A helical minibinder against an isochorismatase-like protein

The starting design was a 65-residue minibinder that lay against an isochorismatase-like domain-containing protein from Coriobacteriales, using its second and third helices and the loop between them. All structures here were computed, and every judgment of binding came from calculation rather than experiment.

Target sequence: MQITRTRTALLVIDAIEASDAVYEPDRATAAYRAGVARVVDACHEAGVPVLFCNDAHLPGLDQELRLWGDHGIAGRTRIFPEIDRREGDRIVPKRRYSAFFGTDLDLTLRELGVTCVIAVGADTNICVLHTLADAYFLAYDSIVVEDATLTFLCGTQEGAIEHCVKCYGSQIVSVAELVGALGEHTTA

Starting binder: SELREFLREVVADAMRTGSTAEARRRAVLDQIRDNYRGRLSFESIHHYLHLLDVLNDEREARRRR

On the binder's third helix, Phe42 sat against the target's Trp68, His71, Phe152 and Leu153. Glu43, His46, Leu49 and His50 followed the target's stretch from Ala18 to Thr29, while Asp53 and Asp57 paired with its Arg27. The second helix reached the target's Asp26, Phe152, Cys154 and Thr156, and the connecting loop met its Leu67 and Trp68. Each variant was made from the best design so far, the parent sequence, and compared with it. All substitutions were in the binder.

With Arg25→Asp, Gly38→Leu and Ile45→Phe, predicted affinity fell sharply, and no reliable pose emerged. Arg25 had formed a salt bridge with the target's Asp26, which an aspartate would be expected to repel. The other substitutions added bulk in the binder's loop and beside the target's Phe152, so the blame could not be assigned.

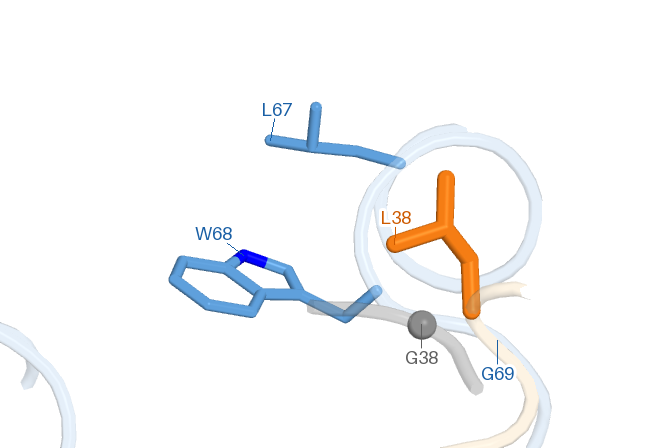
Gly38→Leu near the target's Leu67, Trp68 and Gly69, with the old side chain in gray, the new one in orange and target residues in blue. Only one of the repeated predictions is pictured each time, with dashes for its possible hydrogen bonds; the discussion ignores those that don't recur across predictions.

Arg25→Lys, Arg33→Met and Arg37→Gln together ranked better and became the parent sequence. Lys25 preserved the salt bridge to the target's Asp26, and Gln37 still lay against its Leu67 and Trp68. Position 33 traded the target's Cys154 for Leu153, a natural hydrophobic partner for methionine. That may have helped, although no substitution was tested separately.

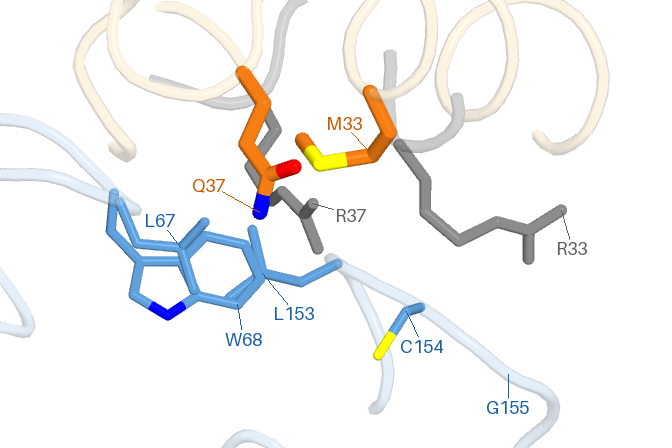
Arg37→Gln and Arg33→Met with the target's Leu67, Trp68, Leu153, Cys154 and Gly155.

The variant carrying Arg26→Thr, Phe42→Met and His50→Trp ranked far worse, with no dependable placement. In the parent sequence, Arg26 hydrogen-bonded to the backbone of the target's Gly155, and His50 to that of its Pro25. Threonine may have been too short and tryptophan too large to keep those bonds, while methionine removed the ring from the aromatic cluster at position 42.

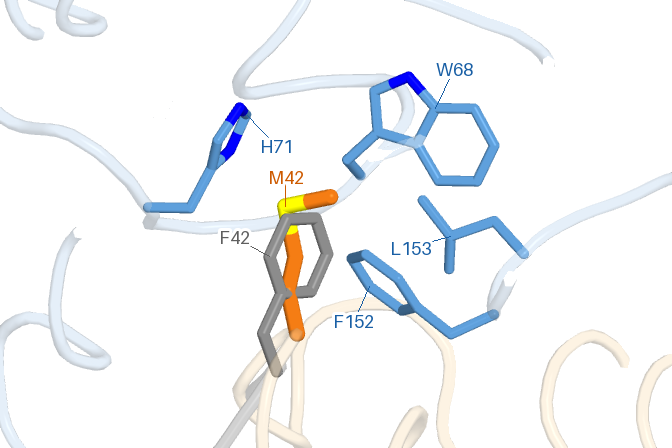
Phe42→Met among the target's Trp68, His71, Phe152 and Leu153.

Arg26→Lys, Glu43→Arg and Asp57→Met gave what was expected to be a much weaker binder, its position unresolved. Glu43 had hydrogen-bonded to the backbone of the target's Ala18 and rested on its Ala21 and Tyr23. Arginine reversed that side chain's charge, and methionine could not replace the salt bridge from Asp57 to the target's Arg27. Either could have mattered, as could the lysine.

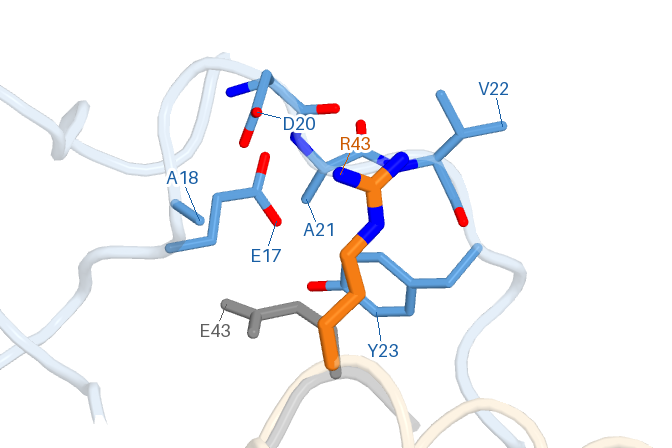
Glu43→Arg overlaid on the earlier pose, near the target's Glu17, Ala18, Ala21 and Tyr23.

Under Arg26→Leu, Phe42→Tyr and Asp53→Pro, the modelled interface deteriorated badly, leaving no trustworthy pose. Proline removed the charge facing the target's Arg27 and probably disturbed the third helix. Leucine had no side-chain hydrogen bond to offer the target's Gly155. In that company, the effect of tyrosine's extra hydroxyl could not be read.

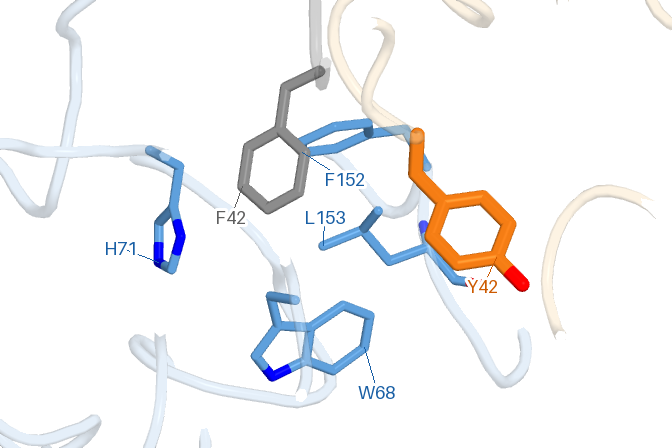
Phe42→Tyr overlaid on the earlier pose, with the target's Trp68, His71, Phe152 and Leu153.

Glu43→Gln with Asp53→Asn lowered predicted affinity steeply, and the binder could not be placed with certainty. Both substitutions kept the side chain's shape but removed its charge. Amides can hydrogen-bond, yet they accept bonds less strongly than carboxylates and form no salt bridge with the target's Arg27. This suggested that charge mattered at one or both positions.

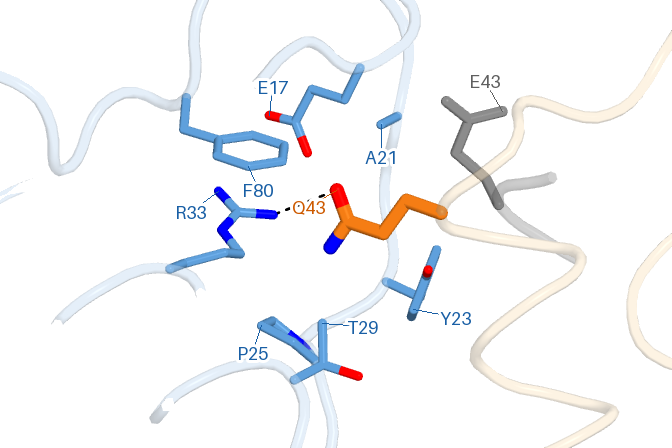
Glu43→Gln with target residues including Glu17, Ala21 and Tyr23.

Glu43→Phe and Leu49→Trp ranked far below the parent sequence and yielded no convincing complex. Phenylalanine could not reproduce the hydrogen bond to the target's Ala18. Leu49 had leaned on the target's Asp26, where a large indole may have been hard to accommodate.

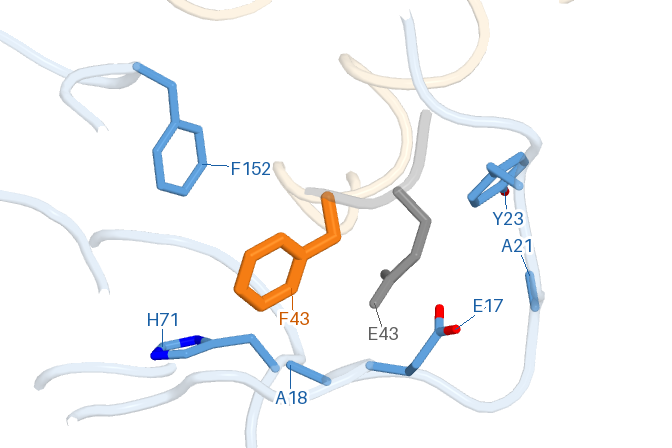
Glu43→Phe near the target's Glu17, Ala18, Ala21, Tyr23, His71 and Phe152.

Glu9→Arg and His46→Arg left predicted affinity about level and were not carried forward. Position 9, on the first helix, made no lasting contact either way. Arg46 lay against the target's Tyr23, Thr29 and Phe152, as histidine had, but lost the hydrogen bond to Thr29. Meanwhile the binder's Leu29 picked up the target's Leu153. The bond may have been dispensable, or its loss offset.

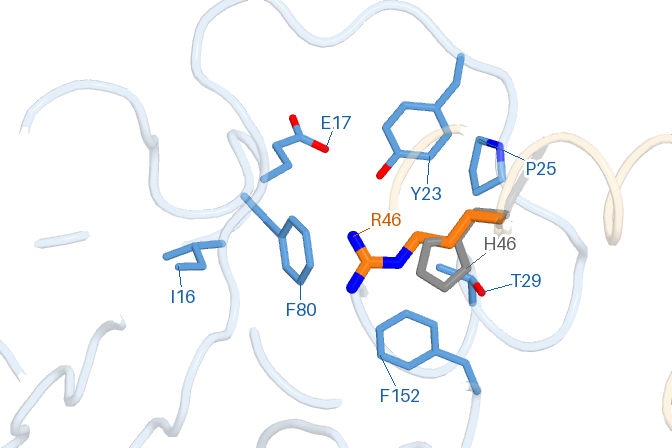
His46→Arg with target residues including Tyr23, Thr29 and Phe152.

For Phe42→Val and Asp57→Arg, the ranking dropped a long way and the pose became uncertain. Valine was probably too small to span the target's surface from Trp68 to Leu153. Arg57 also put a positive charge where the target's Arg27 had found a negative partner.

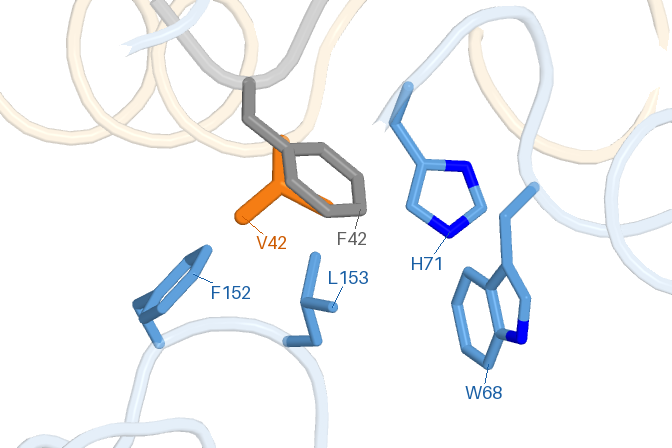
Phe42→Val with the target's Trp68, His71, Phe152 and Leu153.

Asp53→Met alone was expected to make a far weaker binder, and no credible pose remained. Asp53 had engaged the target's Arg27 through both a salt bridge and a backbone hydrogen bond, despite lying near the like-charged Asp26. Methionine would relieve that repulsion but surrender those polar interactions, which apparently counted for much more.

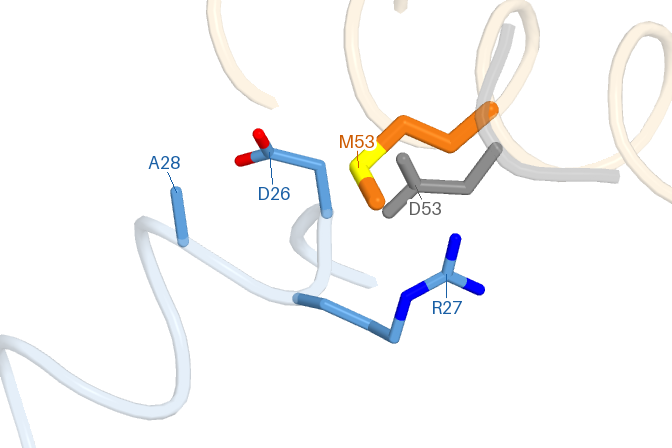
Asp53→Met overlaid on the earlier pose, beside the target's Asp26, Arg27 and Ala28.

Predicted affinity plunged with Leu29→Phe, Glu43→Gln and Asp57→Phe, and the complex was poorly defined. The variant enlarged the side chain touching the target's Phe152 and removed the acids facing its Ala18 and Arg27. Gln43 had now appeared in two heavy losses, though never alone.

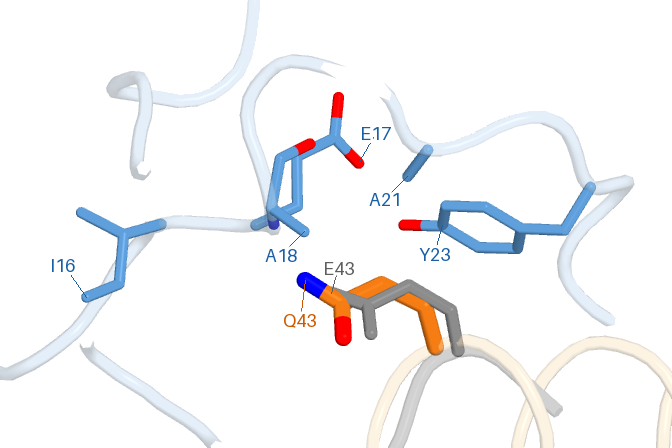
Glu43→Gln overlaid on the earlier pose, near the target's Ile16, Glu17, Ala18, Ala21 and Tyr23.

With Asn56→Asp, the modelled interface improved, and this became the parent sequence. Neither residue kept steady contact with the target. Elsewhere, the binder's Lys25 settled against the target's Asp26, and His46 lost its packing with the target's Thr29. These shifts did not clearly explain the gain, although extra negative charge on the helix facing the target's Arg27 might have contributed.

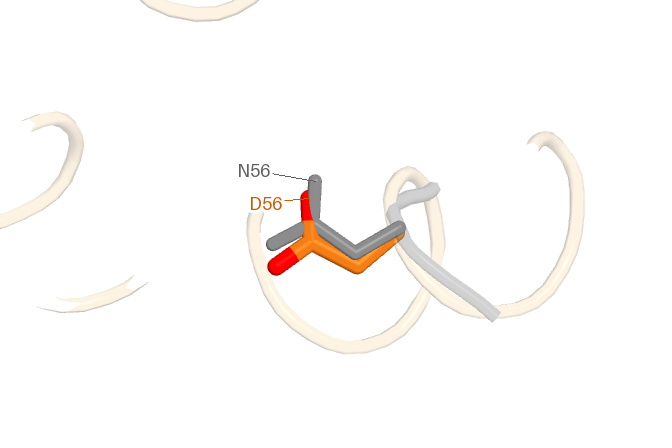
Asn56→Asp, with no target residue close enough to be drawn.

Phe42→Ser ranked far worse, without a well-defined pose. A small polar side chain could hardly replace a ring lodged among the target's Trp68, His71, Phe152 and Leu153. Because it came alone, this substitution gave direct evidence that the modelled interface depended on position 42, presumably through aromatic and hydrophobic packing.

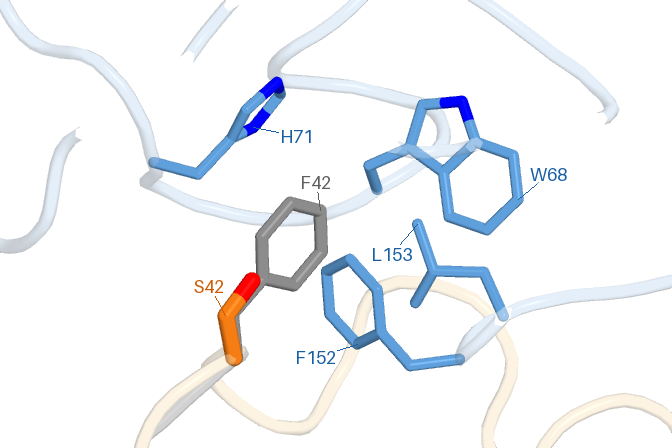
Phe42→Ser overlaid on the earlier pose, among the target's Trp68, His71, Phe152 and Leu153.

Leu29→Ile and Leu49→Met raised predicted affinity, and both entered the parent sequence. Where leucine had touched the target's Phe152, Ile29 reached its Leu153 as well. Met49 stayed against the target's Asp26. Fuller coverage of the hydrophobic patch was a plausible reason, but flexible methionine may also have fitted better.

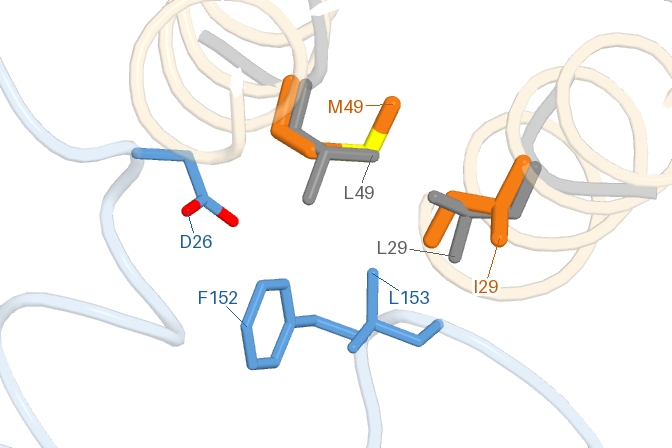
Leu29→Ile and Leu49→Met with the target's Asp26, Phe152 and Leu153.

Lys25→Arg, Phe42→Leu and Ile45→Val greatly worsened the modelled interface and left the placement in doubt. Arginine had already paired with the target's Asp26 in the starting design, and Ile45 by now only grazed its Phe152 and Leu153. Suspicion therefore fell mainly on Leu42, which was hydrophobic but lacked a flat ring.

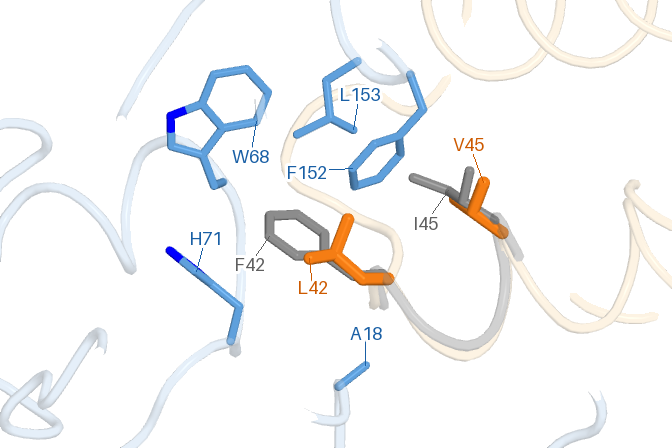
Phe42→Leu and Ile45→Val with the target's Ala18, Trp68, His71, Phe152 and Leu153.

Combining Leu40→Lys, Phe42→Glu and Asp53→Glu produced a much weaker predicted binder with no settled pose. Leu40 had merely brushed the target's Trp68. Glu42 would bring a charge into a largely nonpolar site, probably a costly change. Glu53 kept the charge facing the target's Arg27, but its extra length could not be judged separately.

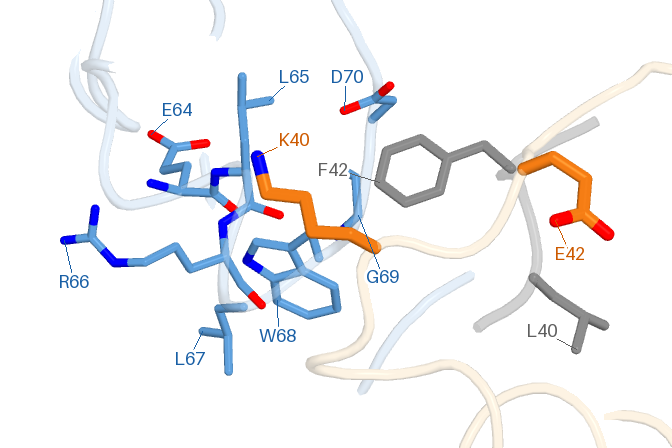
Phe42→Glu and Leu40→Lys overlaid on the earlier pose, beside the target's stretch from Glu64 to Asp70.

Glu43→Ile, Met49→His and Asp53→Ile ranked far lower, and no pose could be trusted. The isoleucine side chains could not make the polar interactions with the target's Ala18 and Arg27, which seemed explanation enough. The effect of histidine beside the target's Asp26 stayed unknown.

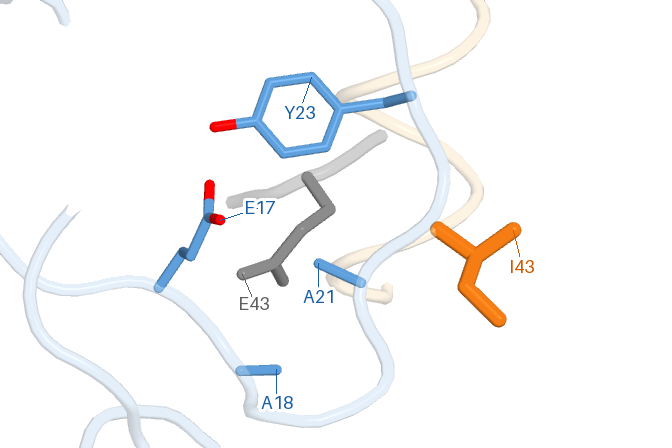
Glu43→Ile overlaid on the earlier pose, near the target's Glu17, Ala18, Ala21 and Tyr23.

Gln37→Ile brought a large fall in predicted affinity. Isoleucine still lay against the target's Leu67 and Trp68, so the contacts did not explain the loss. Arginine and glutamine had both served here, and perhaps this loop position suited an unbranched chain with a polar tip better than a beta-branched hydrophobe.

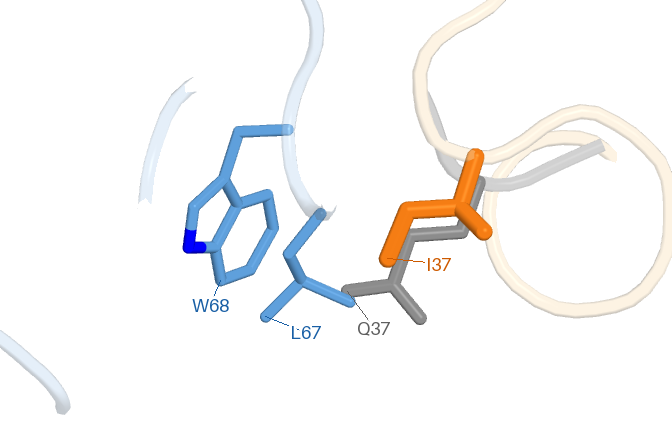
Gln37→Ile against the target's Leu67 and Trp68.

The best design overall carried Arg25→Lys, Leu29→Ile, Arg33→Met, Arg37→Gln, Leu49→Met and Asn56→Asp. It ranked far better than the start, and its interface was predicted with confidence.

Final binder: SELREFLREVVADAMRTGSTAEARKRAVIDQIMDNYQGRLSFESIHHYMHLLDVLDDEREARRRR

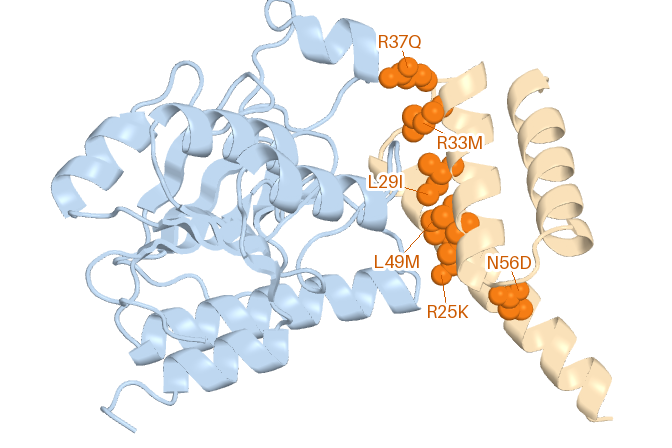
The whole final complex, with the target in pale blue, the binder in pale orange and side chains that differ from the start as orange spheres.

For this target, the predictions favored a binder that combined an aromatic anchor with well-placed acids. The clearest preferences were Phe42 among the target's Trp68, His71, Phe152 and Leu153, and Asp53 against its Arg27. Glu43 at the target's Ala18, Asp57 at its Arg27, and the backbone hydrogen bonds from the binder's Arg26 and His50 also looked worth keeping, although they were only changed alongside other residues.

Around that core, the predictions favored medium-sized hydrophobic side chains, with Ile29 and Met33 on the target's Phe152 and Leu153 patch and Met49 beside its Asp26. They also favored a positive residue at binder position 25 facing that aspartate, glutamine at 37 and aspartate at 56, while position 46 appeared to accept histidine or arginine. The changes to avoid, by these predictions, were giving up the phenylalanine at 42, neutralizing or reversing the interface acids, and putting isoleucine at 37 simply because its neighbors on the target were hydrophobic.